Interviewer: The binder covers a patch of strands and neighbouring loops on a DUF1488 domain-containing protein, where charged side chains lie beside hydrophobic ones.

The target sequence is MTLSFPNPARSYDESKRRVRFLGHDGMFEVRFFVAAEVLSSNLVERTAVSDDYLASFDALRPKILKAAQAAYKAKNAQSIMLDLENFK

The starting minibinder is SREETYDELERLEDELSAKLRKFMKKGGSFSEEQMKAKKAISAWLFKGNETAEETLEKGIKLAKYLIKFIEENQ

In silico complex, binder last:
Amino acid sequence: MTLSFPNPARSYDESKRRVRFLGHDGMFEVRFFVAAEVLSSNLVERTAVSDDYLASFDALRPKILKAAQAAYKAKNAQSIMLDLENFK
Amino acid sequence: SREETYDELERLEDELSAKLRKFMKKGGSFSEEQMKAKKAISAWLFKGNETAEETLEKGIKLAKYLIKFIEENQ
Repeated sequence: MTLSFPNPARSYDESKRRVRFLGHDGMFEVRFFVAAEVLSSNLVERTAVSDDYLASFDALRPKILKAAQAAYKAKNAQSIMLDLENFK
Repeated sequence: SREETYDELERLEDELSAKLRKFMKKGGSFSEEQMKAKKAISAWLFKGNETAEETLEKGIKLAKYLIKFIEENQ
């Protein structure tokens, strides 16, 4: 069982306030989300737009992927939500 | 509403993914066309608000078909 992230794509879900990204466990796609509050450390949230959250995601990507690996190891689910708890 | 349609497709995609993983573990497989349909559903959800409601409804029908295929072939 090996989780990897060969597809660097990400998209922002404004209504749910989270960024979507994808991982792969072999041939199985795993859907990941990271909550906007994880990404907001460098943002003025009142004026932040979709591109700001995506830029924050890109800046934090190594940490986000490490948290995704840990969350997947703990719970081998098909979709996984990462929140502040996952970034202690 | 469009949001309800999106959420329904997202729920179905999660169900489909879990069932497909179990199905393949038991030696089952999707055809190339079935895998293309599975990947299309994922792409439509990934595009979020850019995916038209009509396309999301097509995704629901495809997801239900693929789930039914798994259930009938286990």

What are the comparisons based on?

Designer: Both the structures and the binding outcomes drawn from them are computed, not measured.

Interviewer: Binder Ser42, in the second helix, hydrogen-bonds to target Glu29. Does the serine 42 to asparagine variant bind less well?

Designer: No, it is predicted to bind better, and becomes the current lead. Asparagine keeps that bond, while binder Leu20 settles against target Phe28. The longer side chain may allow a better fit.

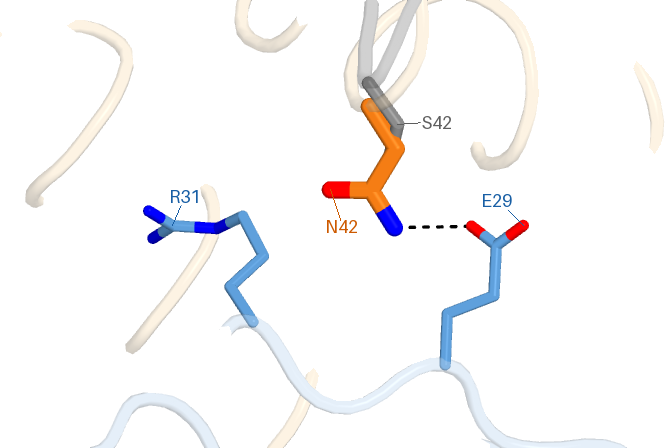
Serine 42 to asparagine, with the old side chain gray, the new one orange, and target Glu29 and Arg31 blue. Here and below, any dashes link polar atoms that lie close in one sampled model; the text follows the consensus of the predictions, so the two can differ.

Interviewer: Binder Leu45 grazes target Arg20 and Arg31, and binder Gly48, in a loop, grazes that same Arg20. Tighter or looser after leucine 45 to tyrosine with glycine 48 to tyrosine?

Designer: Much looser, as modelled. No reliable binding arrangement emerges. The rings may crowd the interface, but neither can be blamed individually.

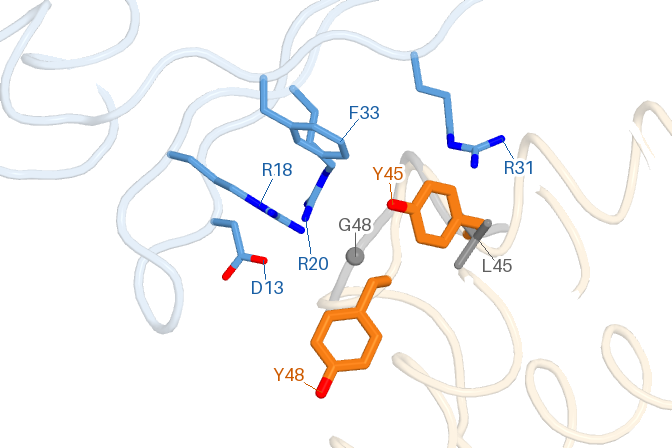
Leucine 45 and glycine 48 to tyrosine, near target Arg18, Arg20 and Arg31.

Interviewer: Should I prioritize leucine 45 to arginine alone?

Designer: No, predicted binding falls sharply. The binder cannot be placed with confidence, perhaps because the target's nearby arginines repel the added charge.

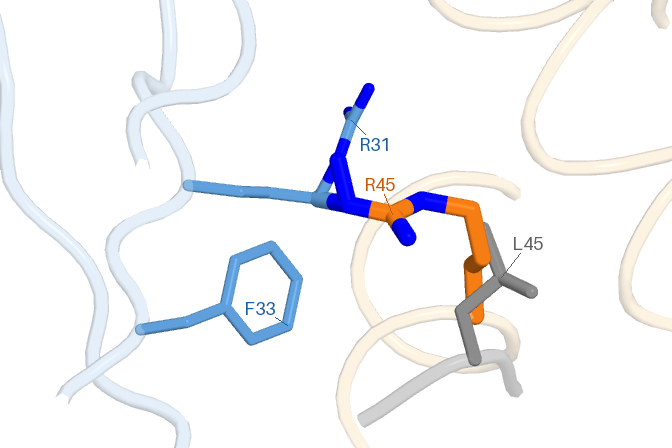
Leucine 45 to arginine, near target Arg31 and Phe33.

Interviewer: In the first helix, binder Glu10 forms salt bridges with target Arg18 and Arg31, while binder Arg21 engages target Asp25, Phe28, Tyr72 and Gln78. Is binding diminished by glutamate 10 to tryptophan with arginine 21 to leucine?

Designer: Yes, greatly, in the prediction. No convincing complex forms. Losing both charges is a plausible cause, though their effects cannot be separated.

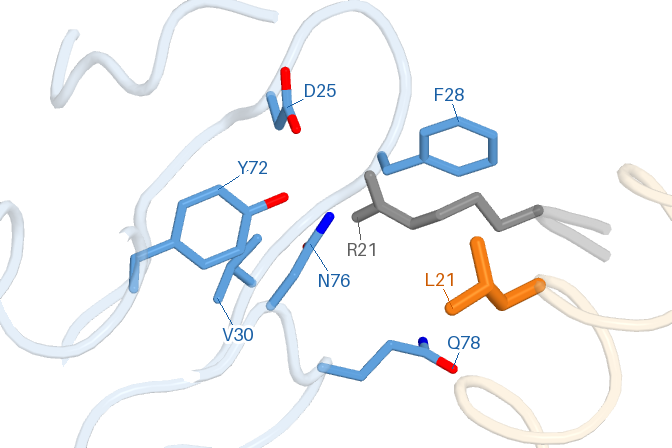
Arginine 21 to leucine, near target Asp25, Phe28 and Tyr72.

Interviewer: Binder Asp14 pairs with target Arg31 and hydrogen-bonds to target Ser79. Any benefit from aspartate 14 to glutamine?

Designer: None, it's a large predicted liability. Glutamine only brushes target Gln78 and Ser79, and neighbouring binder residues lose links to target Lys16, Arg18 and Arg20. Aspartate probably holds this helix in position.

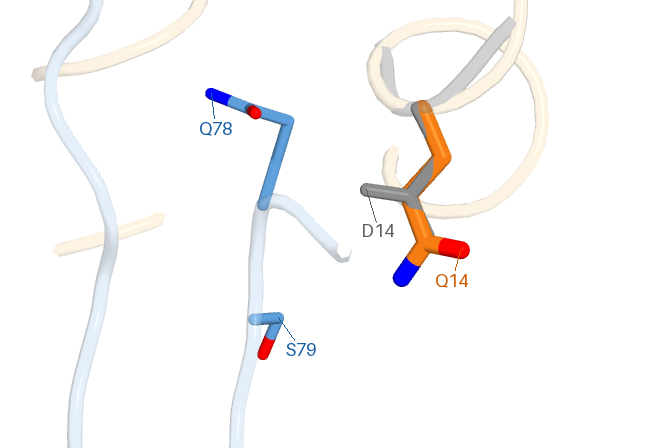
Aspartate 14 to glutamine, near target Gln78 and Ser79, with the old binder overlaid on the new pose.

Interviewer: Binder Phe46 rests against target Ala9 through Ser11 and Arg20 through Leu22. Would you keep or drop phenylalanine 46 to valine?

Designer: Keep it as the current lead; modelled binding improves. Valine retains the packing except on target Arg10 and Ser11, and binder Tyr6 now leans on target Arg20, though some salt bridges disappear. The ring may be too bulky here.

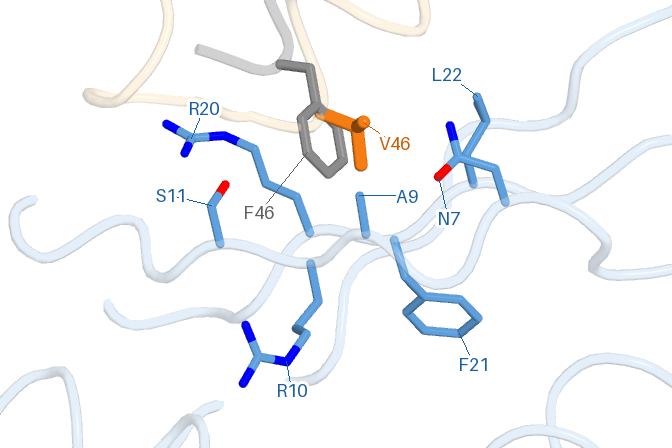
Phenylalanine 46 to valine, near target Ala9, Arg20, Phe21 and Leu22.

Interviewer: Binder Gly48 now has a backbone hydrogen bond with target Ser11. Does the glycine 48 to glutamate variant bind less well?

Designer: Yes, far less well, by prediction. Glutamate lies against target Arg20, but the backbone bond goes. The loop may need glycine's flexibility.

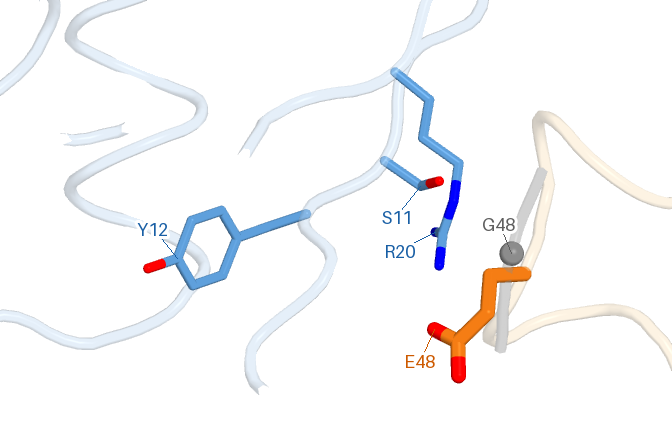
Glycine 48 to glutamate, near target Ser11, Tyr12 and Arg20.

Interviewer: Binder Tyr6 also hydrogen-bonds to target Arg20. Tighter or looser after tyrosine 6 to arginine?

Designer: Neither, really, as computed, so tyrosine stays. Arginine still rests on target Arg20 despite the like charge, possibly offset by binder Glu10 now pairing with that residue.

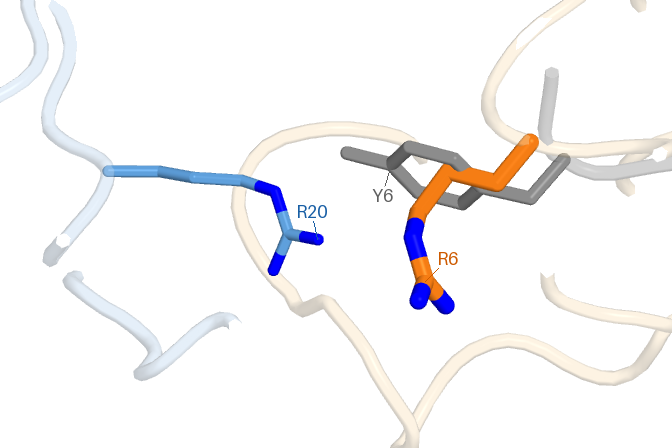
Tyrosine 6 to arginine, beside target Arg20.

Interviewer: Binder Leu45 now just skims target Arg20. Should I prioritize leucine 45 to isoleucine?

Designer: No, expected binding falls. Isoleucine only skims target Arg20 and Arg31, so the contacts don't explain the loss.

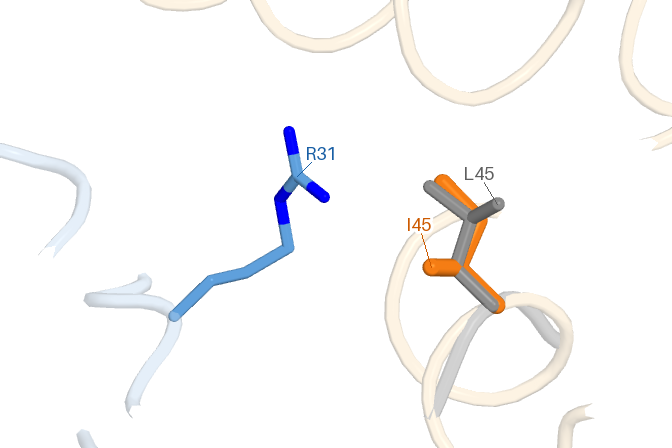
Leucine 45 to isoleucine, near target Arg31.

Interviewer: Binder Arg2 has no lasting target contact, while binder Val46 covers target Ala9 and Arg20 through Leu22. Is binding diminished by arginine 2 to lysine with valine 46 to leucine?

Designer: No, predicted binding is enhanced, and both mutations enter the current lead. Lysine likewise finds no lasting partner. Leucine touches target Ala9, Arg20 and Phe21, and the first helix gains links to target Ser15, Arg18 and Ser79 while losing others. Neither mutation can be credited alone.

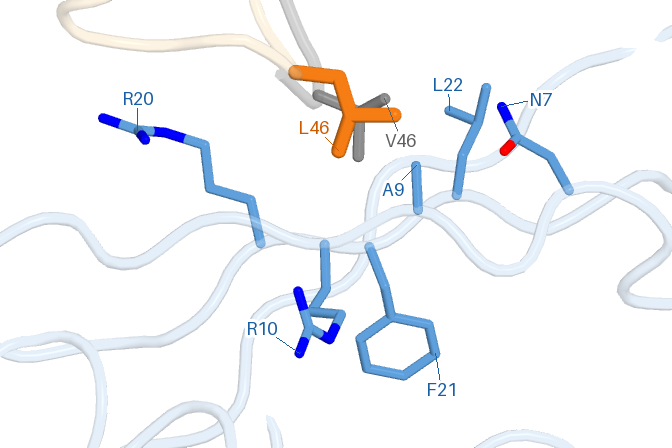
Valine 46 to leucine, near target Ala9, Arg20 and Phe21.

Interviewer: Binder Lys39 hardly reaches target Glu29. Any benefit from lysine 39 to histidine?

Designer: No predicted benefit or harm, so lysine stays. Histidine packs against that glutamate and hydrogen-bonds to it, perhaps merely replacing lysine's loose charge attraction.

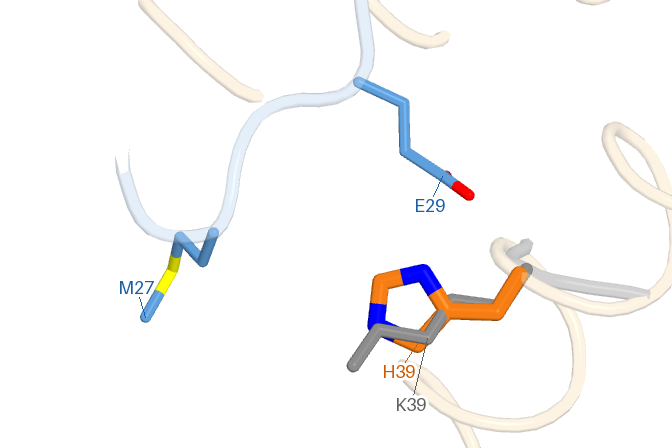
Lysine 39 to histidine, near target Met27 and Glu29.

Interviewer: Binder Asp14 holds target Arg31 and Ser79. Would you keep or drop aspartate 14 to proline?

Designer: Drop it; modelled binding suffers badly. The binder's placement becomes uncertain, probably because proline removes the charge and distorts the helix.

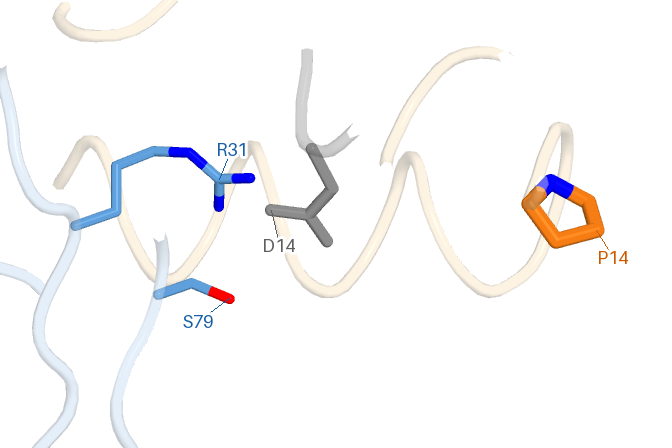
Aspartate 14 to proline, near target Arg31 and Ser79, with the variant overlaid on the earlier pose.

Interviewer: Binder Glu10 pairs with target Arg18 and Arg31, and binder Arg21 with target Asp25. Does the variant combining glutamate 10 to arginine and arginine 21 to lysine bind less well?

Designer: Yes, it is predicted to bind far less well. Those salt bridges vanish. The new arginine faces target Arg18, while lysine stays on target Phe28 and swaps a hydrogen bond with target Tyr72 for one with Asn76. Repulsion and lost pairing may both contribute.

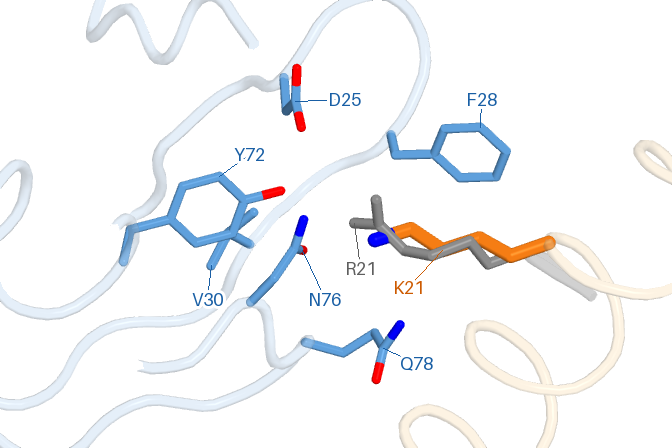
Arginine 21 to lysine, near target Asp25, Phe28, Tyr72 and Asn76.

Interviewer: Binder Leu46 sits on target Ala9, Arg20 and Phe21. Tighter or looser after leucine 46 to lysine?

Designer: Much looser, in the prediction. Lysine instead touches target Leu22 and pairs with target Glu29, both of which binder Asn42 loses contacts with. The charge seems to draw it out of leucine's niche.

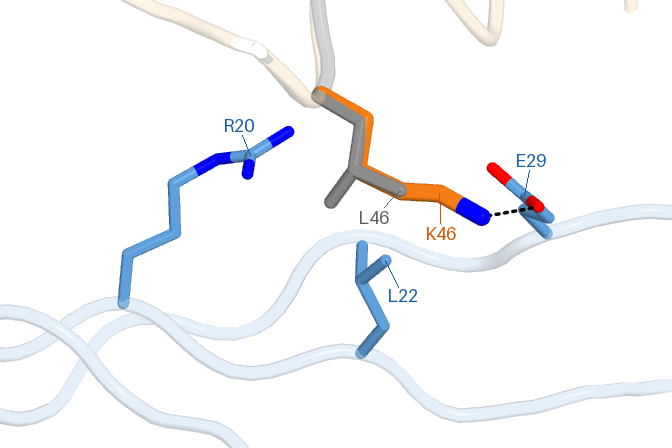
Leucine 46 to lysine, near target Arg20, Leu22 and Glu29, with the old binder overlaid on the new pose.

Interviewer: Binder Met24 lies against target Met27 and Phe28, and binder Lys39 grazes target Glu29. Should I prioritize methionine 24 to phenylalanine with lysine 39 to glutamate?

Designer: No, computed binding falls steeply. Phenylalanine keeps methionine's partners, glutamate has no stable contact, and binder Arg21 loses its bridge to target Asp25. Ring bulk or repulsion from target Glu29 could be responsible.

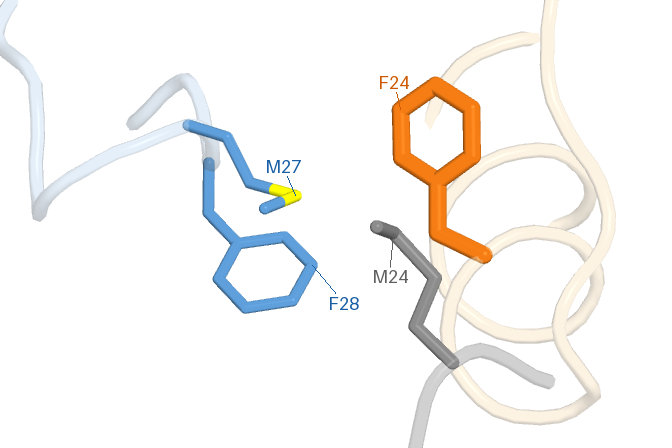
Methionine 24 to phenylalanine, near target Met27 and Phe28.

Interviewer: Binder Ser17 touches target Gln78. Is binding diminished by serine 17 to threonine?

Designer: No, predicted binding is about the same, and serine stays. Threonine keeps that contact, so its extra methyl group seems simply tolerated.

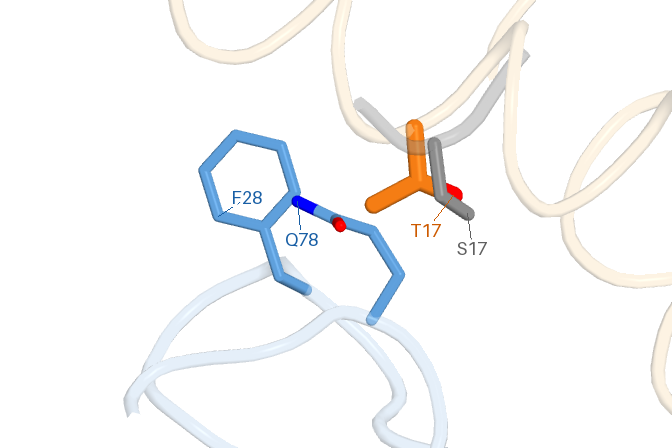
Serine 17 to threonine, near target Phe28 and Gln78.

Interviewer: With binder Leu46 still on target Ala9, Arg20 and Phe21, any benefit from leucine 46 to phenylalanine?

Designer: None, it's a predicted liability. The ring also reaches target Arg10, Ser11 and Leu22, but binder Glu3, Asn42 and Leu45 lose contacts. Its bulk may unseat them.

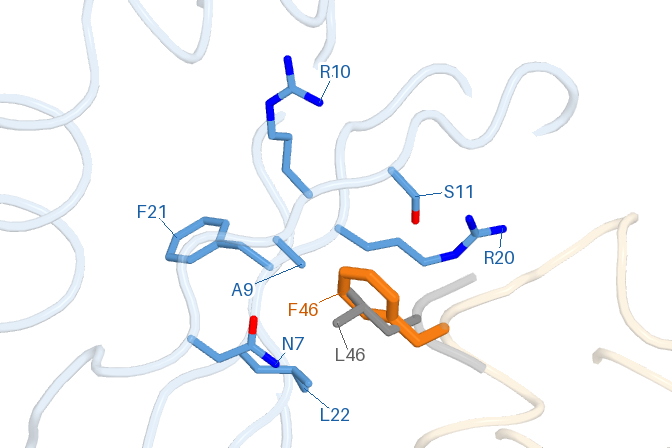
Leucine 46 to phenylalanine, near target Ala9 through Ser11 and Arg20 through Leu22.

Interviewer: Which design comes out best?

Designer: The one carrying arginine 2 to lysine, serine 42 to asparagine and phenylalanine 46 to leucine, which is predicted to bind far better than the start.

Its sequence is SKEETYDELERLEDELSAKLRKFMKKGGSFSEEQMKAKKAINAWLLKGNETAEETLEKGIKLAKYLIKFIEENQ

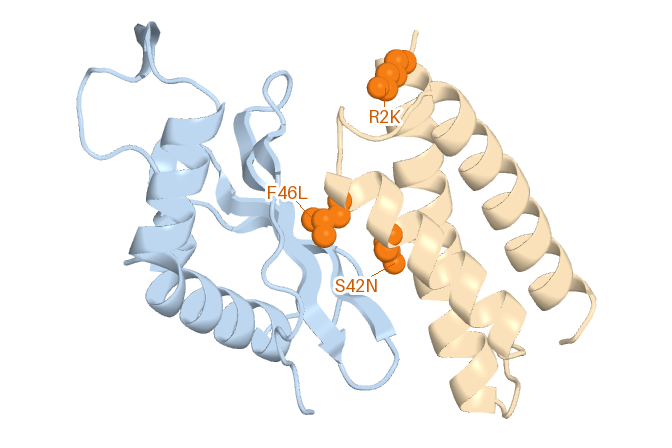
The final complex, with the target pale blue, the binder pale orange, and side chains that differ from the start as orange spheres.

Interviewer: What does this target want from a binder?

Designer: Along the binder's first helix, the predictions favor acids facing positive charges: Asp7, Glu10, Glu13 and Asp14 meet the patch formed by target Lys16, Arg18 and Arg31, with the clearest evidence for Asp14. Further along, binder Arg21 engages target Asp25, Phe28 and Tyr72, and binder Met24 covers target Met27 and Phe28.

On the binder's second helix, they favor asparagine at 42 against target Glu29 and Arg31, leucine at 45, and a nonaromatic hydrophobic residue such as leucine or valine at 46, followed by glycine at 48 in the loop. They disfavor losing the aspartate at 14, putting positive charge at 45 or 46, and replacing Glu10 and Arg21 together. A larger side chain that touches more of the target does not necessarily improve predicted binding.